User: How does this antibody Fv sit on its target, a PqqD family protein from Nocardiopsis?

Target: MNMVAYIPSESVKFVLQQDGGMLLDLSNGHFYGLNPTSALLWNALIGGTDPEELTENLSAETGADPQIVKADVTRLVQDLCERGLLSPEGE

Starting design: VH: QVQLVQSGSELKKPGASVKVSCKASEYIFTIATINWVKQAPGQGFEWMGWIYTEEGVSTYAQGFTGRFVFSLDTSVSTAYLQISSLKAEDTATYYCANIGSFAKHYWGQGTTVTVSS VL: DVVMTQTPPSLPVNPGEPASISCRSSQSLNYGFFLESVHWYLQKPGQSPQLLIYKVSERFSGVPDRFSGSGSGTDFTLKISWVEAEDVGVYFCSQLSSSPLTFGGGTKLEIK

A model of the two together, with the target as the first chain:
């Protein structure tokens, strides 16, 4: 089973902010504000943490039900891909 | 702390060009985007677009994709708005601003361009 | 484009009274993972705009705590719990959650 890595779309830039971050989509001028948690999740995903590893890490840190965390992470990755912000490496 | 200092107000005839400068007190790349905003006399604000300072890539709002050009001169930490083929409807105060920086937020003092025959 | 409908367009207030200004967006700005990037500005006569509130409810540095913001989705509110003479000017909301950035039409706050 191959682990899936994600990369940001070529037009998407991350800008670190004092209290989180911002994604800029240079292709259409969209802004996306990120709170500190969302900024950490974004950087983990584009830094090579696959969704399964992210689920495990979040479940362990929070003590939350792994099934709920898995559903949340799956939904997050799907939403980012549907917005054109992320893609699986190799596409 | 960052200041954005704009060039002085301009009186122009229709058909002329104008170039508004916006000098940052810090290195321009610490100001991730420079936004340009138009305020016609007695009216609200209209976002014209922005330039991403690290790559010099501009995004223009609809309605500002022809006669309007954003640029940078990083050697003097200055952003520019150039408007060509000026029309009476271009009469406005133009602001440069770092709108997308939540913790630090900076507007220039504005440059009034008056286009009159 | 997201239209920000701001009300009222004019707001005469006695000193010491509260004030409330509303902005309604033409579509929801609640994107879940992303912040609702709604900002409030004050433009005093002859001056450039100054930021009061960012990200719906966060007071900008140096803004008195009598200013507060709230809302979610399509409905956003700026409140001044106690109006002072220095608060006179035109208030604008803006949204950065969708391109192009758009602004409300403004609310002129005046002392009666």
């Amino acid at each position: 089973m191959n682990m899936v890595a994600y990369i940001p779309s070529e037009s998407v830039k991350f800008v670190l902010q004092q209290d989180g971050g911002m994604l800029l989509d240079l292709s259409n001028g969209h802004f996306y504000g990120l709170n500190p948690t969302s900024a950490l999740l974004w950087n983990a995903l584009i830094g090579g943490t696959d969704p399964e590893e992210l689920t495990e890490n979040l479940s362990a840190e929070t003590g939350a039900d792994p099934q709920i965390v898995k559903a949340d992470v799956t939904r997050l990755v799907q939403d980012l891909c549907e917005r054109g912000l992320l893609s699986p490496e190799g596409e | 702390q960052v200041q954005l200092v704009q060039s002085g107000s301009e009186l122009k005839k229709p058909g002329a060009s104008v170039k508004v400068s916006c000098k940052a007190s810090e290195y321009i790349f610490t100001i991730a985007t420079i936004n340009w905003v138009k305020q016609a006399p007695g009216q609200g604000f209209e976002w014209m677009g922005w330039i991403y300072t690290e790559e010099g890539v501009s995004t223009y709002a609809q309605g500002f994709t022809g006669r309007f050009v954003f640029s940078l001169d990083t050697s003097v930490s200055t952003a520019y708005l150039q408007i060509s083929s000026l029309k009476a409807e271009d009469t406005a105060t133009y602001y440069c601003a770092n709108i997308g920086s939540f913790a630090k937020h900076y507007w220039g003092q504005g440059t009034t361009v008056t286009v009159s025959s | 484009d997201v239209v920000m409908t701001q009300t009222p367009p004019s707001l005469p207030v006695n000193p010491g009274e509260p004030a409330s200004i509303s902005c309604r967006s033409s579509q929801s700005l609640n994107y879940g993972f992303f912040l609702e990037s709604v900002h409030w500005y004050l433009q005093k006569p002859g001056q450039s705009p100054q930021l009061l509130i960012y990200k719906v409810s966060e007071r900008f540095s140096g803004v008195p705590d009598r200013f507060s913001g709230s809302g979610s989705g399509t409905d956003f509110t700026l409140k001044i719990s106690w109006v002072e003479a220095e608060d006179v000017g035109v208030y604008f909301c803006s949204q950065l959650s969708s391109s192009p950035l758009t602004f409300g039409g403004g609310t002129k706050l005046e002392i009666k």

Reply: The structures here, and every verdict on whether binding rises, falls or holds, are computed rather than measured. Numbering is sequential along each chain; binder residues carry VH or VL, and unlabelled residues are the target's.

VH Trp50 and VH Tyr52 cover Leu24 and Leu26, while VH Trp50, VL Leu96 and VL Leu101 meet Phe31. In CDR-L1, VL Phe33 and VL Phe34 reach a hydrophobic patch that includes Leu34, Leu76 and Leu80, and VL Leu35 pairs its backbone with Gly33. Salt bridges join VH Glu55 to Lys13 and VL Lys55 to Asp19.

User: What does VL G32E + L35V do?

Reply: VL Gly32 has no steady contact, while VL Leu35 lies against Gly33, Leu34 and Asn35. The variant comes out ahead in the prediction and becomes the working design. VL Glu32 forms a salt bridge with Arg75, and VL Val35 keeps the leucine's contacts, though VL Phe34 loses Leu85. The new charge pair is a plausible cause, but neither substitution is tested alone.

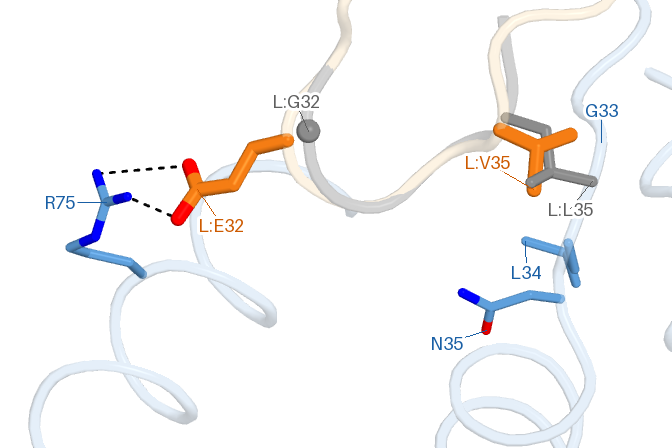
VL G32E + L35V near target Arg75, Gly33, Leu34 and Asn35, with old side chains gray, new ones orange and target residues blue. In every panel, a dashed line is a polar contact in that particular model; some don't hold up in repeat predictions, and the text doesn't count them.

User: And VH T33E + VL S37N?

Reply: VH Thr33 in CDR-H1 grazes Leu24, and VL Ser37 in CDR-L1 grazes Gly33. This variant ranks far lower, with no reliable pose from which to read contacts. A carboxylate beside hydrophobic Leu24 could be costly to bury, though the asparagine may share the blame.

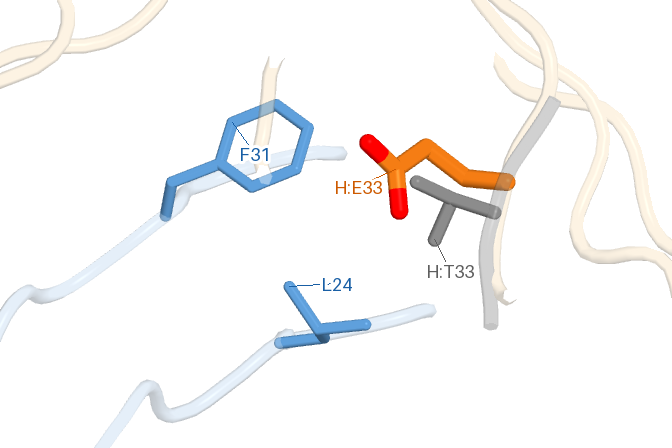
VH T33E with target Leu24 and Phe31.

User: What about VH Y52V + G100P?

Reply: VH Tyr52 in CDR-H2 spans Lys13, Leu24 and Leu26, and the backbone of VH Gly100 in CDR-H3 hydrogen-bonds to Gln17. By the model, the variant is far less likely to bind, and its placement is uncertain. Valine probably cannot cover what the ring does, and proline both restricts the backbone and removes its amide hydrogen.

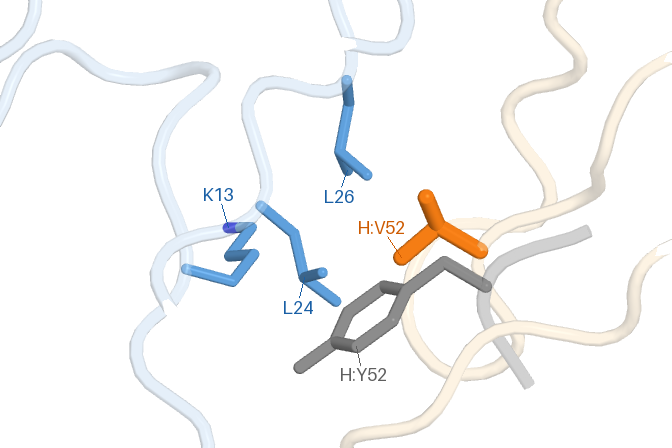
VH Y52V, laid onto the earlier design's pose, with target Lys13, Leu24 and Leu26.

User: How does VL F33L + V35L fare?

Reply: VL Phe33 rests on Leu76 and hydrogen-bonds through its backbone to Ser38; VL Val35 pairs with Gly33. The prediction puts the variant far behind. VL Leu33 keeps both contacts, but VL Leu35 loses the backbone pairing, and VL Ser99 slips off Gly29. Since leucine makes that pairing in the starting design, the combination may be shifting the loop.

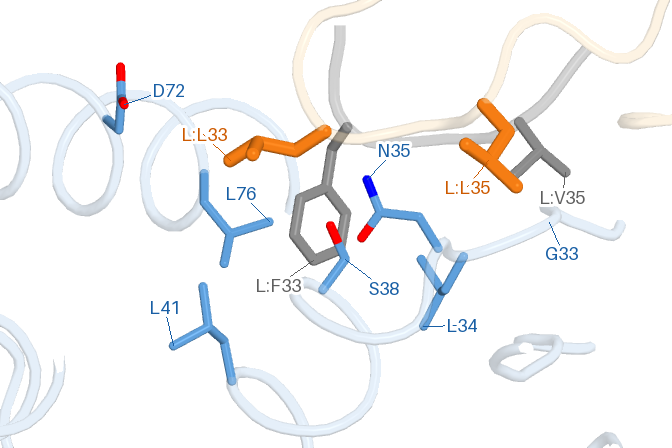
VL F33L + V35L with target Gly33, Leu34, Asn35, Ser38 and Leu76.

User: Suppose it is VH Y52D + VL V35L?

Reply: These replace the ring over Lys13, Leu24 and Leu26 and the valine along Gly33 to Asn35. The variant is expected to be a far weaker binder, and no dependable pose emerges. Aspartate might suit Lys13 but offers the two leucines little; its effect cannot be separated from that of VL V35L.

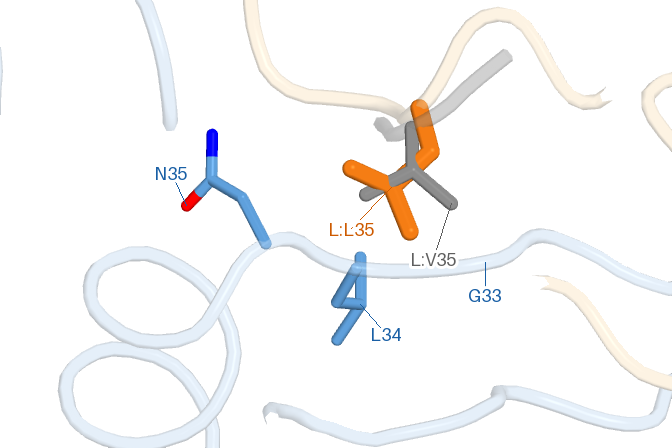
VL V35L with target Gly33, Leu34 and Asn35.

User: What happens with VL S37M alone?

Reply: VL Ser37 only brushes Gly33. The variant ranks higher and is now the working design. VL Met37 settles against Gly33, whose lack of a side chain probably leaves room for a long, flexible, nonpolar neighbour.

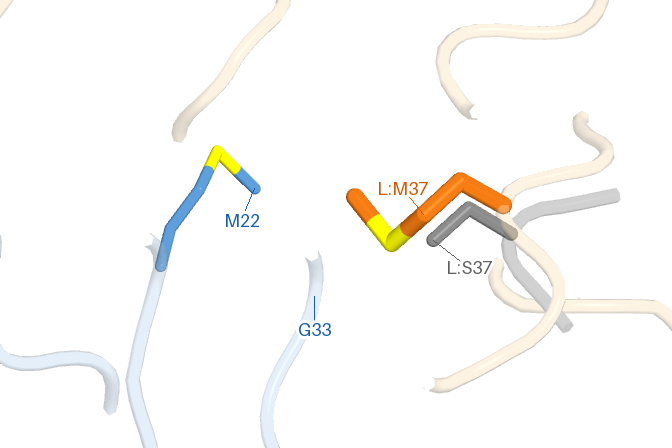
VL S37M with target Met22 and Gly33.

User: And VL N30E?

Reply: VL Asn30 in CDR-L1 has no lasting contact. The prediction is about level, so the working design stays. The glutamate finds no partner either. Elsewhere VH Phe102 gains Gln17 and Met22 while VH Thr59 loses Gly29, with no evident net benefit.

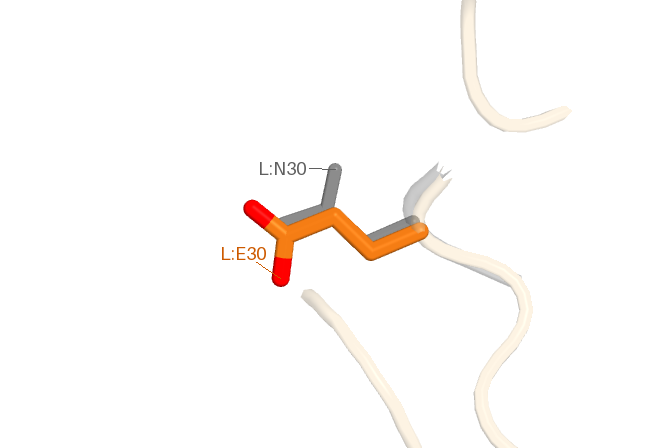
VL N30E, with no target residue close enough to be drawn.

User: What of VH F102Y + VL N30D?

Reply: VH Phe102 in CDR-H3 skims Gln17, Asp19 and Met22, and VL Asn30 is free of the target. The variant ranks about the same and is not kept. VH Tyr102 leans on Gln17, while VL Asp30 contacts nothing steadily. Either aromatic ring seems acceptable here.

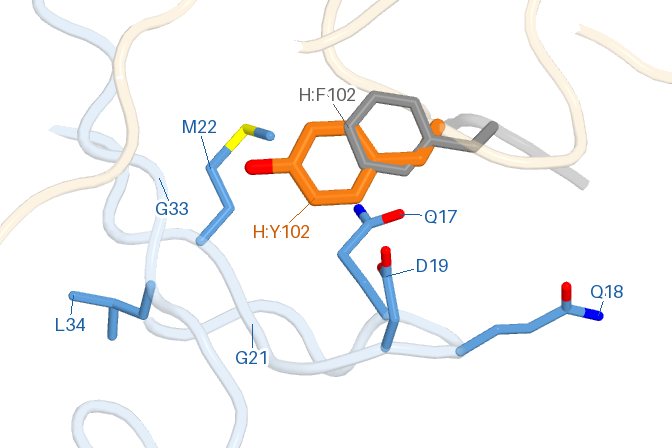
VH F102Y near target Gln17, Asp19 and Met22.

User: How about VH Y52Q + G100Y?

Reply: At stake are the three contacts of VH Tyr52 and the bond from VH Gly100 to Gln17. The variant falls behind in the prediction. VH Gln52 retains only Leu26. VH Tyr100 keeps the bond and adds Met22 and Phe31, but VL Ser99 loses its hydrogen bond to Asn28 and its packing on Gly29. The added ring apparently cannot offset the losses, and may itself crowd the site.

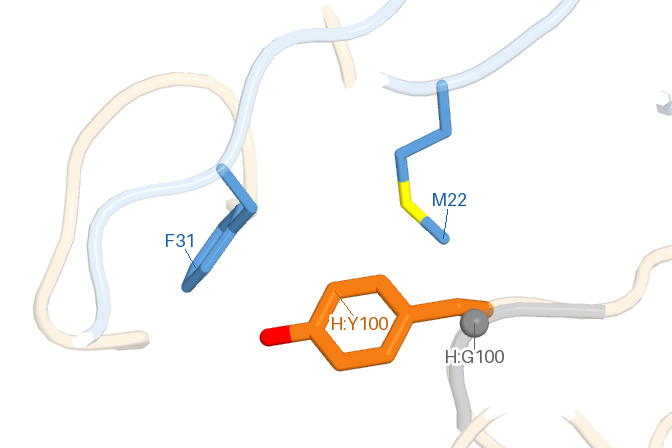
VH G100Y with target Met22 and Phe31.

User: And VH T33H + VL F34L?

Reply: VH Thr33 lightly touches Leu24 and Phe31; VL Phe34 nestles among Tyr32, Leu34, Leu80 and Arg83. A far weaker binder is predicted. VH His33 presses on both its neighbours, but VL Leu34 holds only Tyr32, and VH Gly100 loses its bond to Gln17. Leucine probably underfills the patch, though the bulkier histidine could also contribute.

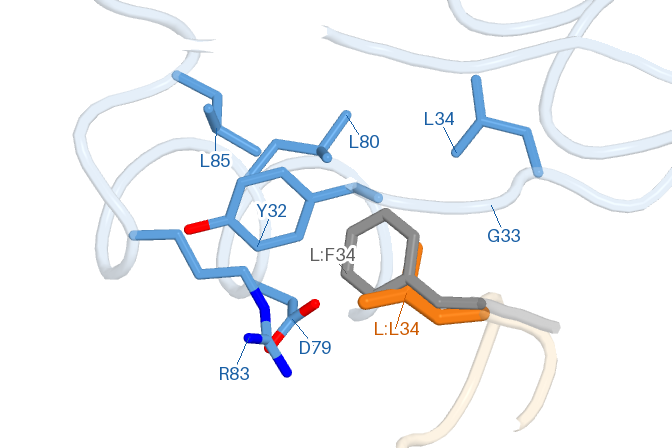
VL F34L with target Tyr32, Leu34, Leu80 and Arg83.

User: What does VH T59S + VL S99G change?

Reply: VH Thr59 in CDR-H2 hydrogen-bonds to the backbone of Leu26 and touches Gly29. VL Ser99 in CDR-L3 bonds to the backbone of Asn28 and Gly29 and touches His30. The ranking barely moves, and the working design stands. VH Ser59 keeps the Leu26 bond, VL Gly99 loses the serine's bonds, and VH Trp47 picks up Gly29. Those bonds appear dispensable, perhaps because water can replace them.

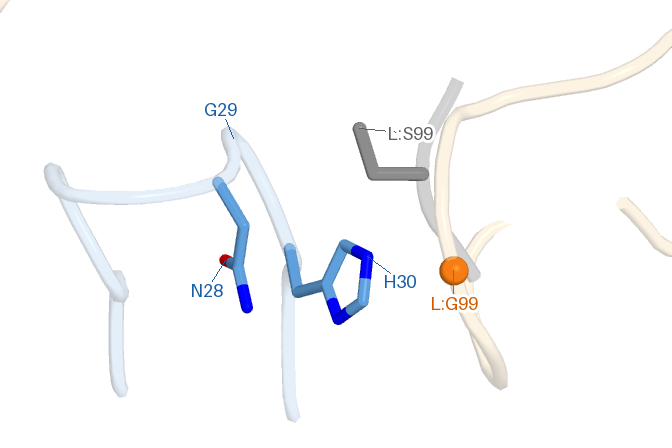
VL S99G with target Asn28, Gly29 and His30.

User: What about VL S97N + L101V?

Reply: Both are in CDR-L3, where VL Ser97 grazes Phe31 and VL Leu101 rests on it. The variant is more likely to bind, by the model, and becomes the working design. VL Asn97 brushes His30 and Phe31, and VL Val101 still meets Phe31. VH Thr59 gains Asn28, and VH Phe102 gains Gln17 and Met22. The Fv may seat more snugly, but the local contacts do not explain the gain.

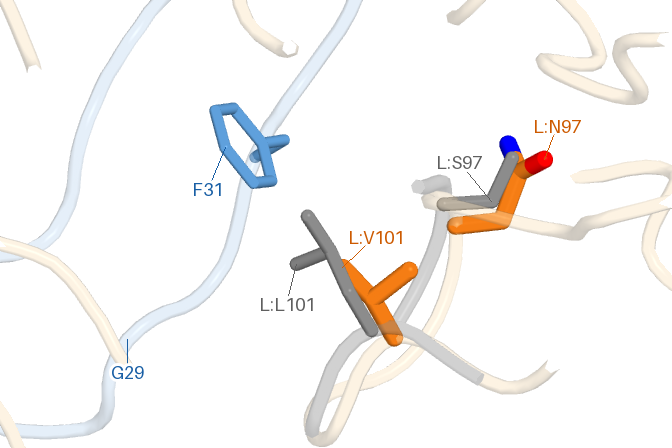
VL S97N + L101V with target Gly29 and Phe31.

User: And VH T33I + VL S99N?

Reply: VH Thr33 lies on Leu24, and VL Ser99 bonds to Asn28 and Gly29. This pair ranks lower. VL Asn99 keeps both bonds and VH Ile33 adds Phe31, but VH Ala32 loses Val15, and VL Glu32 nears the like-charged Asp72. The larger isoleucine may nudge the pose.

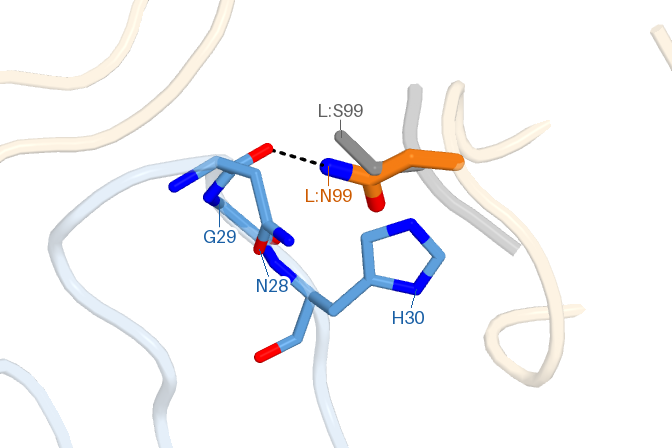
VL S99N with target Asn28, Gly29 and His30.

User: What if the pair is VL E58D + S99N?

Reply: VL Glu58 in CDR-L2 has no steady contact, and VL Ser99 holds the same turn. The prediction is essentially unchanged, so neither is kept. VL Asp58 sits near Asp19, a like charge, and VL Asn99 keeps the Asn28 bond but not the Gly29 one. Asparagine seems tolerated, which points toward VH T33I in the previous variant without isolating it.

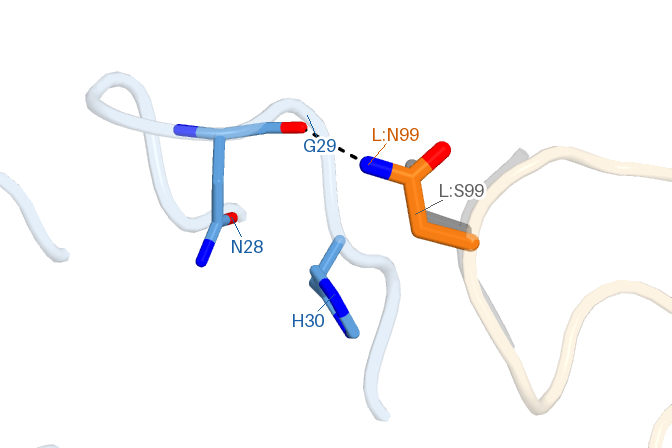
VL S99N beside target Asn28, Gly29 and His30.

User: How does VH V57F + VL Y54D do?

Reply: VH Val57 in CDR-H2 meets Leu26, and the framework residue VL Tyr54 skims Asp19. The variant is expected to be a weaker binder. VH Phe57 still reaches only Leu26, VL Asp54 has no stable contact, and VL Phe33 loses Asp79, despite small gains elsewhere in CDR-L1. An acid near Asp19 may be unwelcome, but the cause is unclear.

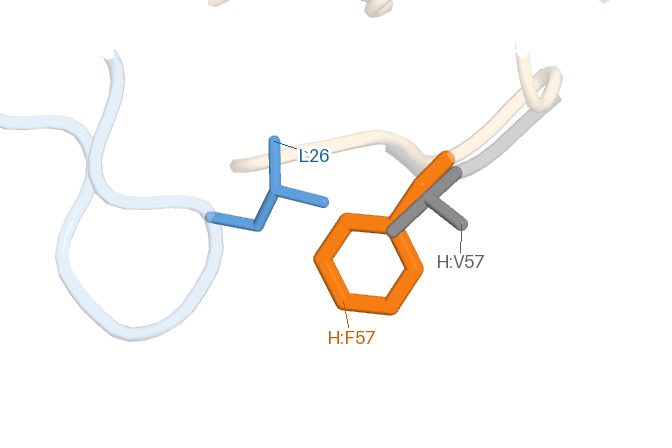
VH V57F with target Leu26.

User: And VL S99T by itself?

Reply: VL Ser99 bonds to Asn28 and Gly29 and touches His30. The two designs rank alike, so serine stays. VL Thr99 keeps the Gly29 bond and lies against Gly29 and His30, again suggesting a forgiving position.

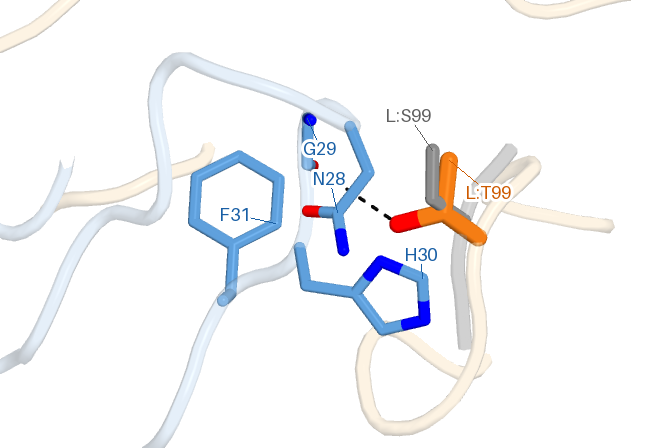
VL S99T with target Asn28, Gly29, His30 and Phe31.

User: What does VH E55L do?

Reply: VH Glu55 in CDR-H2 forms the salt bridge with Lys13. Predicted binding holds about steady, and glutamate is retained. VH Leu55 merely brushes Lys13 and Leu26, so the bridge probably contributes little, as is common for exposed charge pairs.

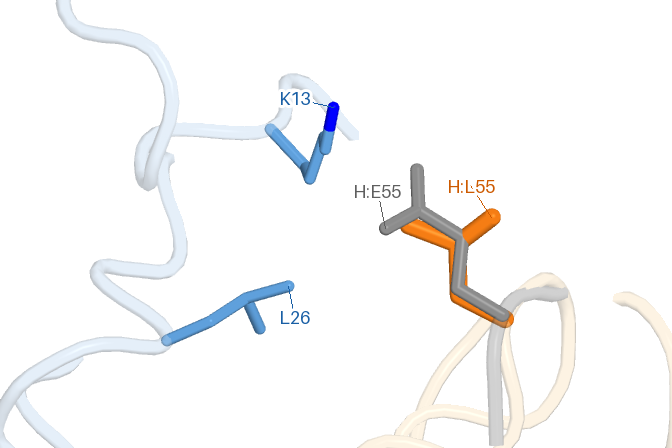
VH E55L with target Lys13 and Leu26.

User: And VH G100R + VL V35I?

Reply: VH Gly100 bonds to Gln17, and VL Val35 pairs with Gly33 and touches Asn35. The variant comes out far behind in the prediction. VL Ile35 keeps the pairing and adds Leu34. VH Arg100 loses the bond and only grazes Val15, Gln17 and Met22; VH Phe102 loses Gln17, and VL Met37 loses Met22. Arginine plausibly displaces CDR-H3, though it is not tested alone.

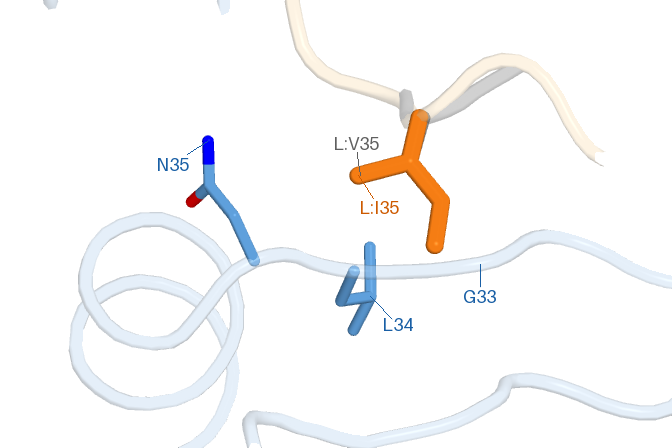
VL V35I with target Gly33, Leu34 and Asn35.

User: Which design is best overall?

Reply: The one carrying VL G32E + L35V + S37M + S97N + L101V. It ranks far higher than the start, with a confidently predicted interface in which VL Met37 reaches Met22, Phe31, Tyr32 and Gly33.

Final design: VH: QVQLVQSGSELKKPGASVKVSCKASEYIFTIATINWVKQAPGQGFEWMGWIYTEEGVSTYAQGFTGRFVFSLDTSVSTAYLQISSLKAEDTATYYCANIGSFAKHYWGQGTTVTVSS VL: DVVMTQTPPSLPVNPGEPASISCRSSQSLNYEFFVEMVHWYLQKPGQSPQLLIYKVSERFSGVPDRFSGSGSGTDFTLKISWVEAEDVGVYFCSQLNSSPVTFGGGTKLEIK

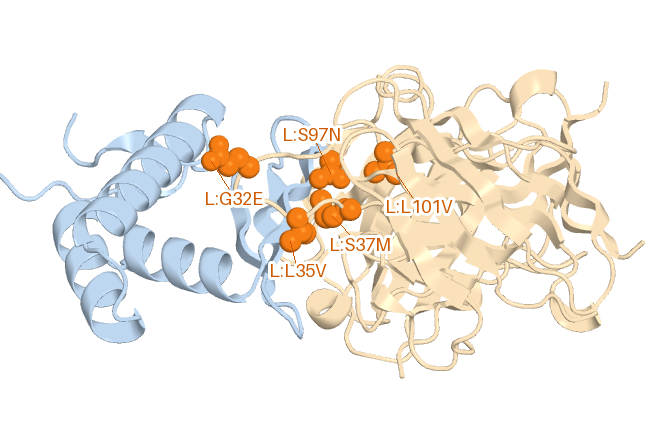
The whole final complex, with the target pale blue, the binder pale orange and side chains that differ from the start as orange spheres.

User: So what does this target want from a binder?

Reply: The predictions favor hydrophobic coverage of two areas. VH Trp50 and VH Tyr52 supply aromatic rings over Leu24 and Leu26, while VL Phe33 and VL Phe34 fill the patch around Leu34, Leu76 and Leu80. Between them, the preferred design has methionine at VL 37, valine at VL 35 with its backbone paired to Gly33, and VL Asn97 and VL Val101 beside Phe31. It also has an acid at VL 32 facing Arg75 and small residues at VH 33 and VH 100. Of the adopted substitutions, only the methionine is shown to help alone.

VL 30, VL 99 and VH 55 look tolerant. The predictions argue against replacing the ring at VH 52, VL 33 or VL 34, or enlarging VH 33 or VH 100, although each of those warnings comes from paired substitutions.